Researcher: The target is the allosteric domain of the aspartate carbamoyltransferase regulatory chain: MLTVDEILNGVVIDHITAGTGLGLYHMMELEKLHDASVALLQNVRSQKSGKKDIIKIEGDVSKLNFDILGYLDPKITITVIENGHIVNKIRPKQPQRLVNVIKCTNPRCVTSIEEGCDHIFTLTPSGRYRCVYCEQEFRVKP

The starting nanobody, numbered sequentially, is: DVQLVESGGGLVQPGGSLRLSCAASESISGYLVMAWYRQGPGEQRELVAVISNNGNTNYADSVKGRFTISRDNAKNMVYLLMSNLRPEDTAVYYCNRISNGPWGQGTQVTVSS

The predicted pose of the binder on its target:
């Protein structure tokens, strides 16, 4: 297993379902971080699940939207590190409402017909997300 | 960039209470953590309290049991309730998103008899 430098200031996104870390990297738009160092570790040994992916970010994470993690993979934990010390550990919650995180694919929806509409979804009791305009439901897909 | 405006500071007697407020210029619901820091005269800025977007909190040992951080994502507000204040709590208090960001002006808390 290759070694990666420890984080001084940033986050470790841990317990990512193995094989999904690259997709998460792109959905969080991590390639657009110019002032941070990002490492993606794939198929890392996990004592609990056998294999996992890990994303380490050294630098300014203040502009990242982390709500999407609760939508994509509820097993993820986020360890927040400042000055080499863990200052918090978080399990993201599945958000009650998504705005412009996913797009409604119903061609009859107003969001498919009109430009500039926000794509808004609310969480249903079954764990699906329902478009507020056309009421189509979508499952969580990493 | 988000603008963070601290308020609620003042002069208070030892043992007193204050509630600090932090108003954000944009939604804070996407921010993983929000925090309060303080900087006393001639001292380095120190982390006082942290709250995650799901309500998990941590505190510096010097304030544990006396200070309570909270956040109201709907109002874009972060609060620090300070009770049983001591002279060593005298500082400028700042809120921020952990790991970086520009600092606001802060709000002065002075604990003096």
């Amino acid at each position: 297993m290759l070694t990666v430098d420890e984080i001084l200031n940033g986050v470790v996104i841990d317990h990512i379902t193995a094989g999904t870390g690259l997709g998460l990297y792109h959905m969080m738009e991590l390639e657009k971080l110019h002032d941070a160092s990002v490492a993606l570790l794939q198929n890392v040994r996990s004592q609990k699940s056998g294999k996992k992916d890990i994303i380490k970010i050294e630098g300014d994470v203040s502009k990242l939207n982390f709500d999407i993690l609760g939508y994509l993979d509820p097993k993820i934990t986020i360890t927040v590190i400042e000055n080499g010390h863990i200052v918090n550990k978080i399990r993201p919650k599945q958000p009650q409402r998504l705005v412009n995180v996913i797009k409604c694919t119903n061609p009859r929806c107003v969001t498919s017909i009109e430009e500039g509409c926000d794509h808004i979804f609310t969480l249903t009791p079954s764990g699906r997300y329902r478009c507020v305009y056309c009421e189509q439901e979508f499952r969580v897909k990493p | 960039d988000v603008q963070l405006v601290e308020s609620g500071g003042g002069l208070v007697q030892p043992g007193g209470s204050l509630r600090l407020s932090c108003a954000a210029s944009e939604s804070i619901s996407g921010y993983l953590v929000m925090a309060w820091y303080r900087q006393g005269p001639g001292e380095q800025r120190e982390l006082v309290a942290v709250i995650s977007n799901n309500g998990n909190t941590n505190y510096a040992d010097s304030v544990k049991g006396r200070f309570t951080i909270s956040r109201d994502n709907a109002k874009n507000m972060v609060y620090l309730l300070m009770s049983n204040l001591r002279p060593e709590d005298t500082a400028v208090y700042y809120c921020n998103r952990i790991s970086n960001g520009p600092w606001g002006q802060g709000t002065q808390v002075t604990v003096s008899s």

Modeller: All structures and binding outcomes here are computer predictions rather than measurements.

Researcher: The first design is p.Tyr31His in the binder's CDR1. The starting sequence has no reliable pose, so Tyr31 has no assignable partner. How would this change engagement with the target?

Modeller: It weakens predicted engagement. The binder still doesn't settle anywhere, so contacts can't explain the decline.

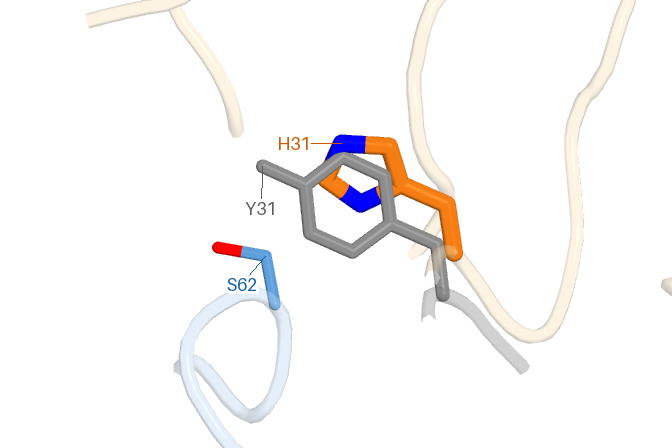
The site of p.Tyr31His with target Ser62, showing the old side chain in gray, the new in orange and target residues in blue. Throughout, dashed lines are the polar contacts of just the one model drawn; the text counts only contacts that most of the models share.

Researcher: Would p.Asn56Arg, at a CDR2 residue also without defined contacts, bind more weakly than the parent sequence, or more strongly?

Modeller: More weakly, the prediction says. The long, positive side chain brings no dependable pose.

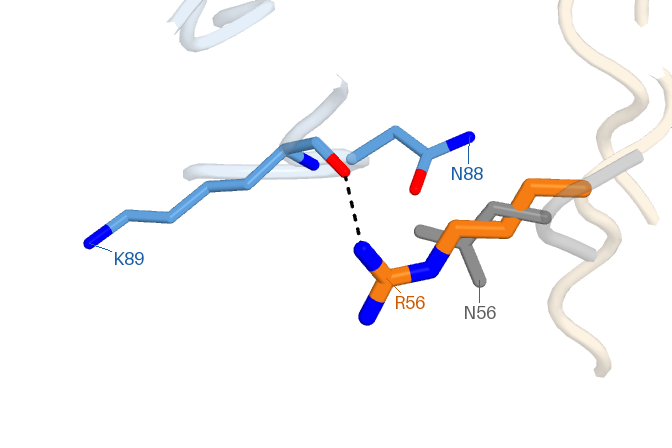
The p.Asn56Arg mutation with target Asn88 and Lys89.

Researcher: Asn53 in CDR2 has no clear partner either. Would dropping p.Asn53Lys from the panel mean missing a better binder?

Modeller: No, predicted binding declines. This lysine alone doesn't anchor the nanobody.

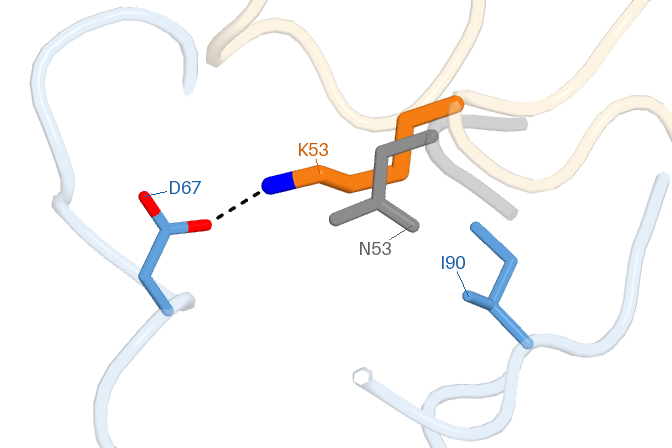
The p.Asn53Lys mutation with target Asp67 and Ile90.

Researcher: Its neighbour Asn54 is equally unplaced. Following p.Asn54Thr, how does the binder compare with the parent sequence?

Modeller: It is expected to bind comparably. Exchanging these small polar residues leaves the pose unresolved.

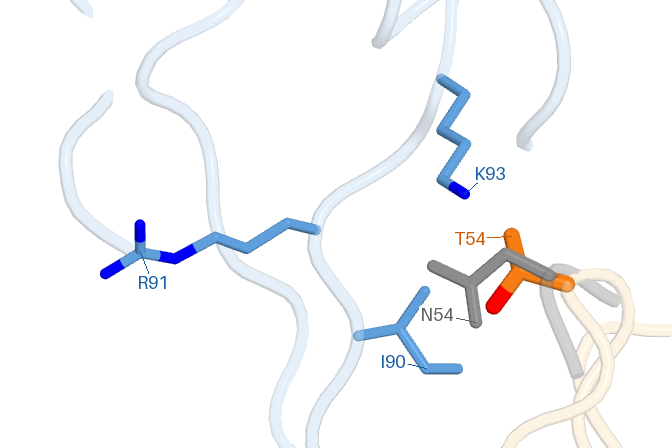
The p.Asn54Thr mutation with target Ile90, Arg91 and Lys93.

Researcher: How would p.Val50Leu, enlarging another CDR2 residue with no established contacts, change engagement?

Modeller: Modelled engagement weakens. With no trustworthy pose, the cause is unclear, and the starting sequence remains the parent.

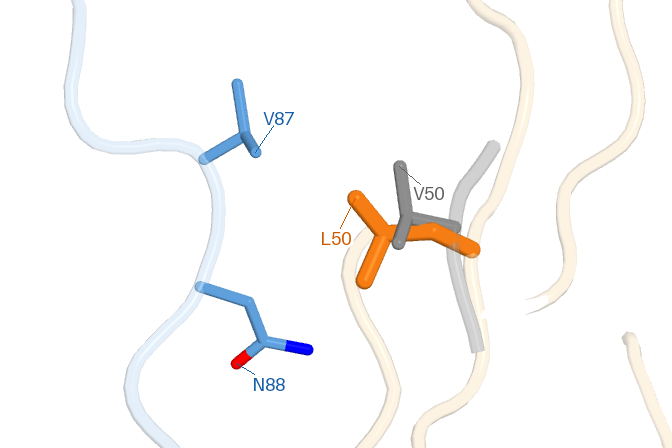
The p.Val50Leu mutation with target Val87 and Asn88.

Researcher: Next, p.Gly30Asn in CDR1 comes with p.Asn53Lys and p.Asn56Gln in CDR2. None of the old residues has a definite partner. Weaker or stronger?

Modeller: Stronger, by prediction, and this becomes the parent sequence. A credible pose appears. Binder Lys53 forms a salt bridge with Asp67 in a target helix. Gln56 lies against target Ile90, hydrogen-bonds through its backbone to Asn88, and bonds to the backbone of Arg91. Asn30 only grazes target Ser62 and Leu64. Since the lysine did worse alone, it apparently needs at least one companion, but no single mutation can take the credit.

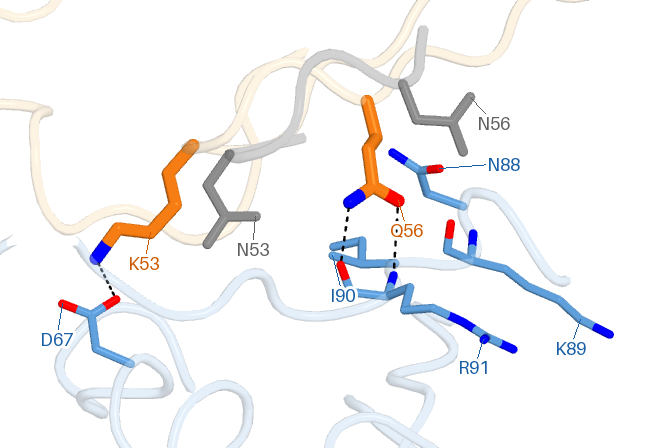
The p.Asn56Gln and p.Asn53Lys mutations with target Asp67 and Asn88 through Arg91.

Researcher: In CDR3, Ile98 rests on target Val80, Glu82 and Val87. Would skipping p.Ile98Gln mean missing a better binder?

Modeller: No, it is predicted to bind about the same, so Ile98 stays. Glutamine instead hydrogen-bonds to the backbone of target Val61 and Ser62, perhaps just offsetting the lost packing.

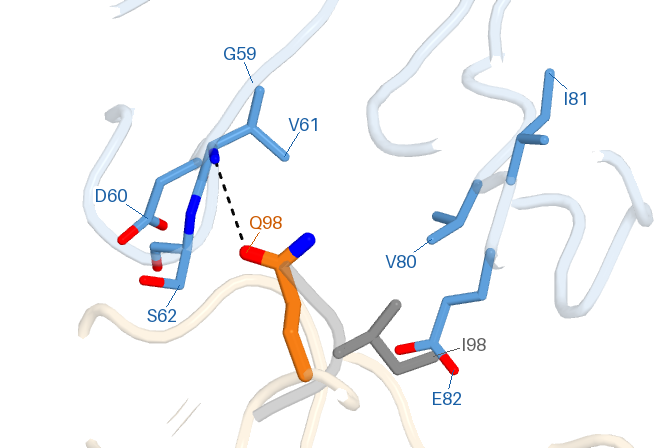
The p.Ile98Gln mutation with target Gly59 through Ser62 and Val80 through Glu82.

Researcher: Now take p.Lys53Thr, p.Asn58Gln and p.Ser99Arg together. Lys53 pairs with target Asp67, CDR2's Asn58 hydrogen-bonds to the backbone of target Val87, and CDR3's Ser99 brushes target Gly59 and Asp60. How does this design compare?

Modeller: It is predicted to bind far worse, and the pose becomes unreliable. Threonine can't make the salt bridge, and the other two side chains may be awkward fits, but their effects can't be separated here.

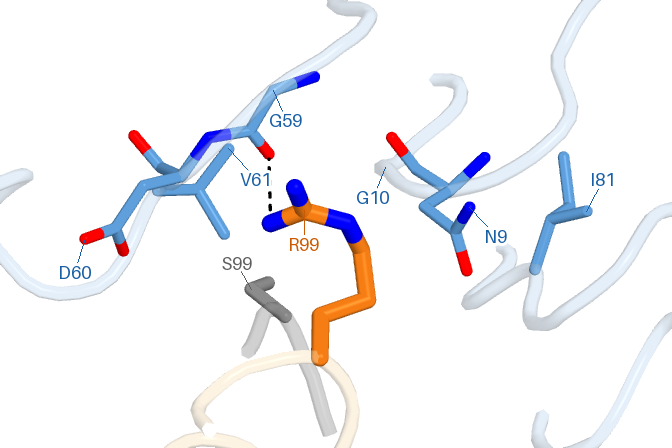
The p.Ser99Arg mutation with target Asn9, Gly10, Gly59 through Val61, and Ile81.

Researcher: Binder Asn54 now leans on target Lys93. How would p.Asn54Gln change engagement?

Modeller: It strengthens predicted engagement and is carried forward. Gln54 packs against both Pro92 and Lys93 in a target loop and hydrogen-bonds to the Lys93 backbone. The extra methylene probably gives the amide the necessary reach. Threonine, tried before the pose settled, is shorter too.

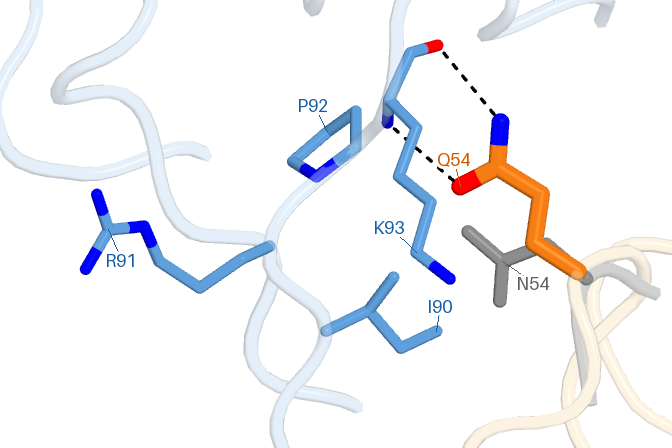
The p.Asn54Gln mutation with target Ile90 through Lys93.

Researcher: In this parent sequence, Ser99 makes only glancing contact with target Asn9, Ile81 and Glu82. Would p.Ser99Glu bind more weakly or more strongly?

Modeller: Far more weakly, according to the prediction, with no dependable pose left. Repulsion from the target's nearby Glu82 and Asp60 is a plausible cause.

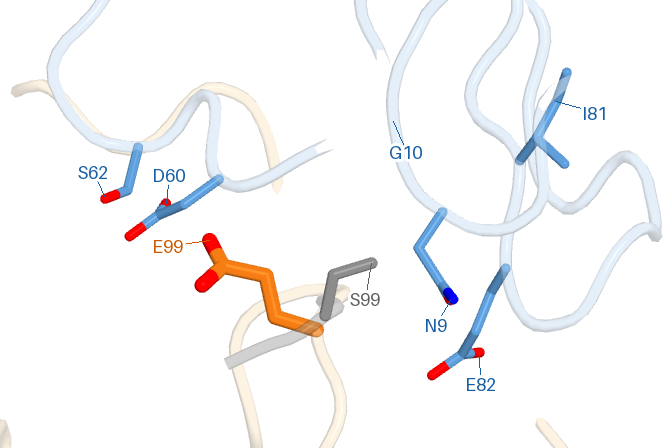
The p.Ser99Glu mutation with target Asn9, Gly10, Asp60, Ser62, Ile81 and Glu82.

Researcher: What about p.Asn58Gln alone, at the residue bonded to target Val87's backbone? Would dropping it lose a better binder?

Modeller: No, computed binding declines. Gln58 rests on target Asn88 without the Val87 bond, and binder Gln56 loses its backbone bond to Asn88. Asparagine's shorter reach seems to match this strand, so the longer amide may disturb its neighbours.

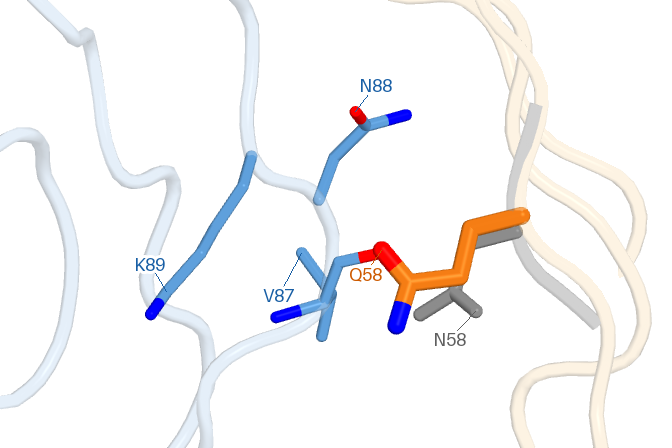
The p.Asn58Gln mutation with target Val87, Asn88 and Lys89.

Researcher: Binder Val50 now sits against target Asn88. Following p.Val50Ser, how does binding compare?

Modeller: It is predicted to be better, giving a new parent sequence. Ser50 hydrogen-bonds to target Asn88 and the Val87 backbone, while binder Arg97 gains a bond to target Ser62. A small hydroxyl probably suits these polar groups better than a hydrocarbon. That also fits leucine's earlier decline, though that design had no settled pose.

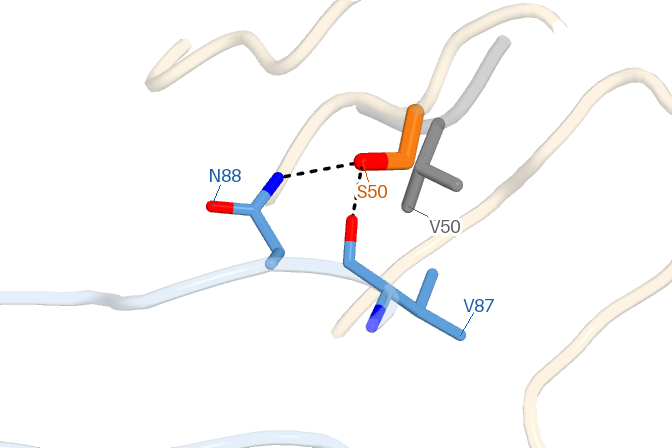
The p.Val50Ser mutation with target Val87 and Asn88.

Researcher: Asn100 in CDR3 just skims target Asn9. How would p.Asn100Arg change engagement?

Modeller: It leaves predicted engagement about unchanged, so Asn100 stays. Arg100 makes a salt bridge with target Asp60 and a hydrogen bond to Ser62. Binder Tyr37 gains packing on target Glu82, and Ser99 a bond to target Asn9. However, binder Glu26 loses its salt bridge with target Lys63, and Arg97 its bond to Ser62. The gains and losses appear to cancel.

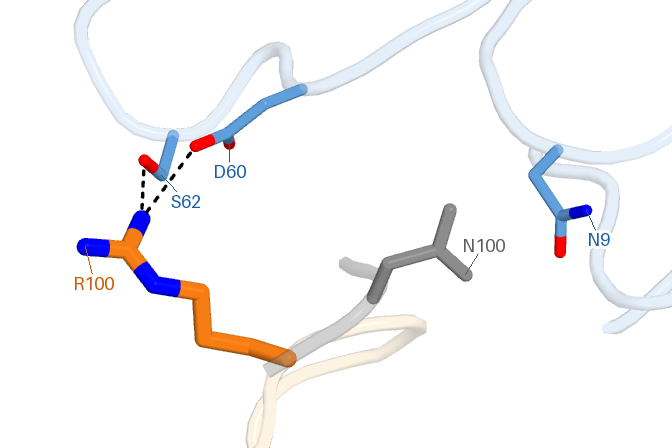
The p.Asn100Arg mutation with target Asn9, Asp60 and Ser62.

Researcher: The next design pairs p.Thr57Ala in CDR2 with p.Ser99Tyr. Thr57 grazes target Asn88, and Ser99 only brushes target Asp60, Ser62 and Glu82. Weaker or stronger?

Modeller: Stronger, in the prediction, and both mutations are kept. Ala57 still hardly meets Asn88. Tyr99 nestles among target Asn9, Gly10, Asp60, Val61, Ser62 and Glu82. It hydrogen-bonds to the backbones of Gly10 and Ile81, and through its own backbone to Glu82. Binder Leu32 gains a backbone-to-backbone bond with target Ser62, while Lys53 and Gln54 settle onto target Phe66.

Tyrosine plausibly fills space that serine leaves empty, without the charge carried by glutamate or arginine. The contacts point to it, but neither mutation is tried alone.

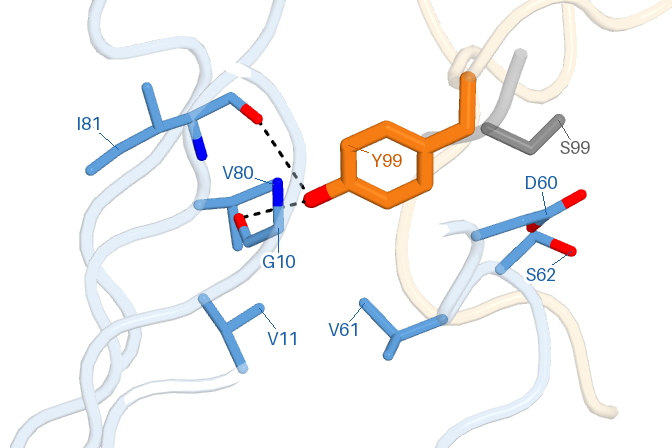
The p.Ser99Tyr mutation with target Gly10, Val11, Asp60 through Ser62, Val80 and Ile81.

Researcher: Besides that Ser62 bond, CDR1's Leu32 packs against target Phe66, Val80 and Ile90. Would leaving out p.Leu32Phe mean missing a better binder?

Modeller: No, expected binding is about the same, and leucine stays. Phe32 keeps those contacts and reaches target Ile78, but binder Lys53 and Gln54 come off Phe66, and Gln54 also leaves Pro92. The hydrophobic patch seems to accept the ring at the expense of CDR2 packing.

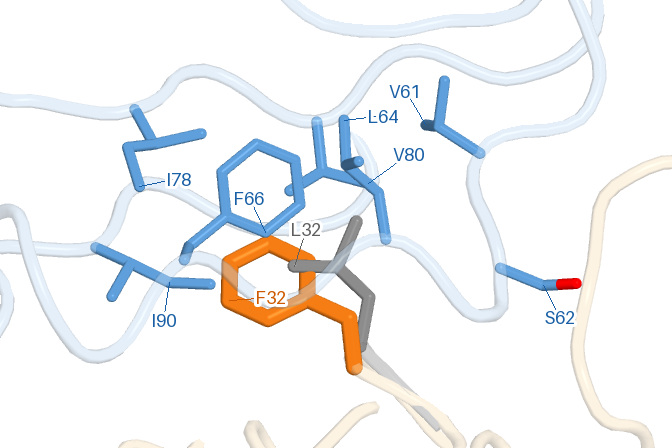
The p.Leu32Phe mutation with target Val61, Ser62, Leu64, Phe66, Ile78, Val80 and Ile90.

Researcher: Consider p.Tyr31Phe, p.Gln56Ser and p.Asn100Glu together. Tyr31 lies on target Ser62 and Lys63, Gln56 bonds to target Asn88 and the Arg91 backbone, and Asn100 grazes target Glu82. How does this design compare?

Modeller: It is predicted to bind far worse. Phe31 has no lasting contact, Ser56 keeps only the backbone bond to Asn88, and Glu100 puts negative charge near target Asp60. Binder Leu32 loses its Ser62 bond and Val80 packing, and Lys53 leaves Phe66. New packing by binder Tyr37, Ile98 and Tyr99 doesn't compensate. The missing hydroxyl, shorter reach and charge repulsion could each contribute.

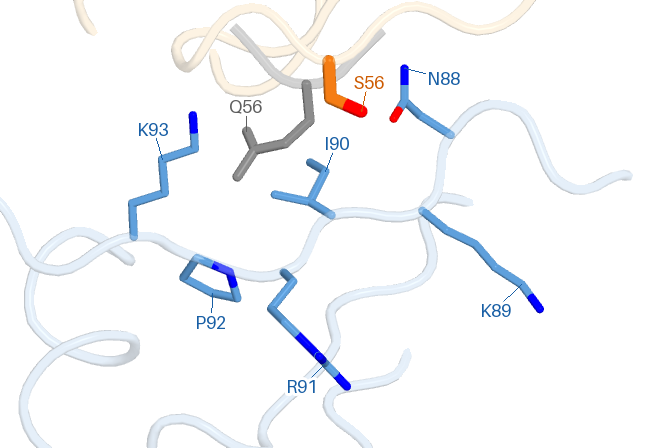
The p.Gln56Ser mutation with target Asn88 through Lys93.

Researcher: Which design is best overall?

Modeller: The one carrying p.Gly30Asn, p.Val50Ser, p.Asn53Lys, p.Asn54Gln, p.Asn56Gln, p.Thr57Ala and p.Ser99Tyr. It is predicted to bind far better than the start, with a confidently modelled interface.

Its sequence is: DVQLVESGGGLVQPGGSLRLSCAASESISNYLVMAWYRQGPGEQRELVASISKQGQANYADSVKGRFTISRDNAKNMVYLLMSNLRPEDTAVYYCNRIYNGPWGQGTQVTVSS

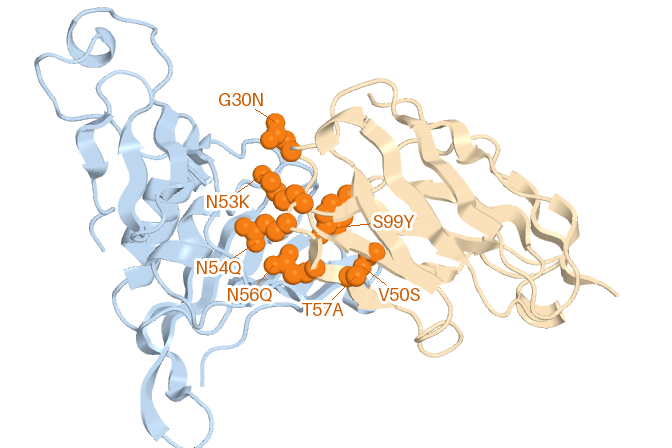
The whole final complex, with the target pale blue, the binder pale orange and side chains that differ from the start as orange spheres.

Researcher: What does this target want from a binder?

Modeller: The predictions favor a polar CDR2 with side chains of the appropriate length along target Val87 through Lys93. That means short hydrogen-bonding residues at binder positions 50 and 58, a longer glutamine at 54 and, with less direct evidence, glutamine at 56 and lysine at 53 facing target Asp67.

Binder position 32 suits a hydrophobic residue against target Phe66, Val80 and Ile90, with leucine sufficient, while Tyr31 covers target Ser62 and Lys63. In CDR3, the favored design has a neutral, hydrogen-bonding aromatic at 99, and Arg97 pairs with target Asp60. Framework Tyr37 and Leu47 add contacts with target Glu82 and Val87, respectively.

The predictions argue against negative charge at binder position 99, and possibly 100, near the target's acidic residues, and against lengthening position 58. They also give no reward for new contacts that displace existing ones.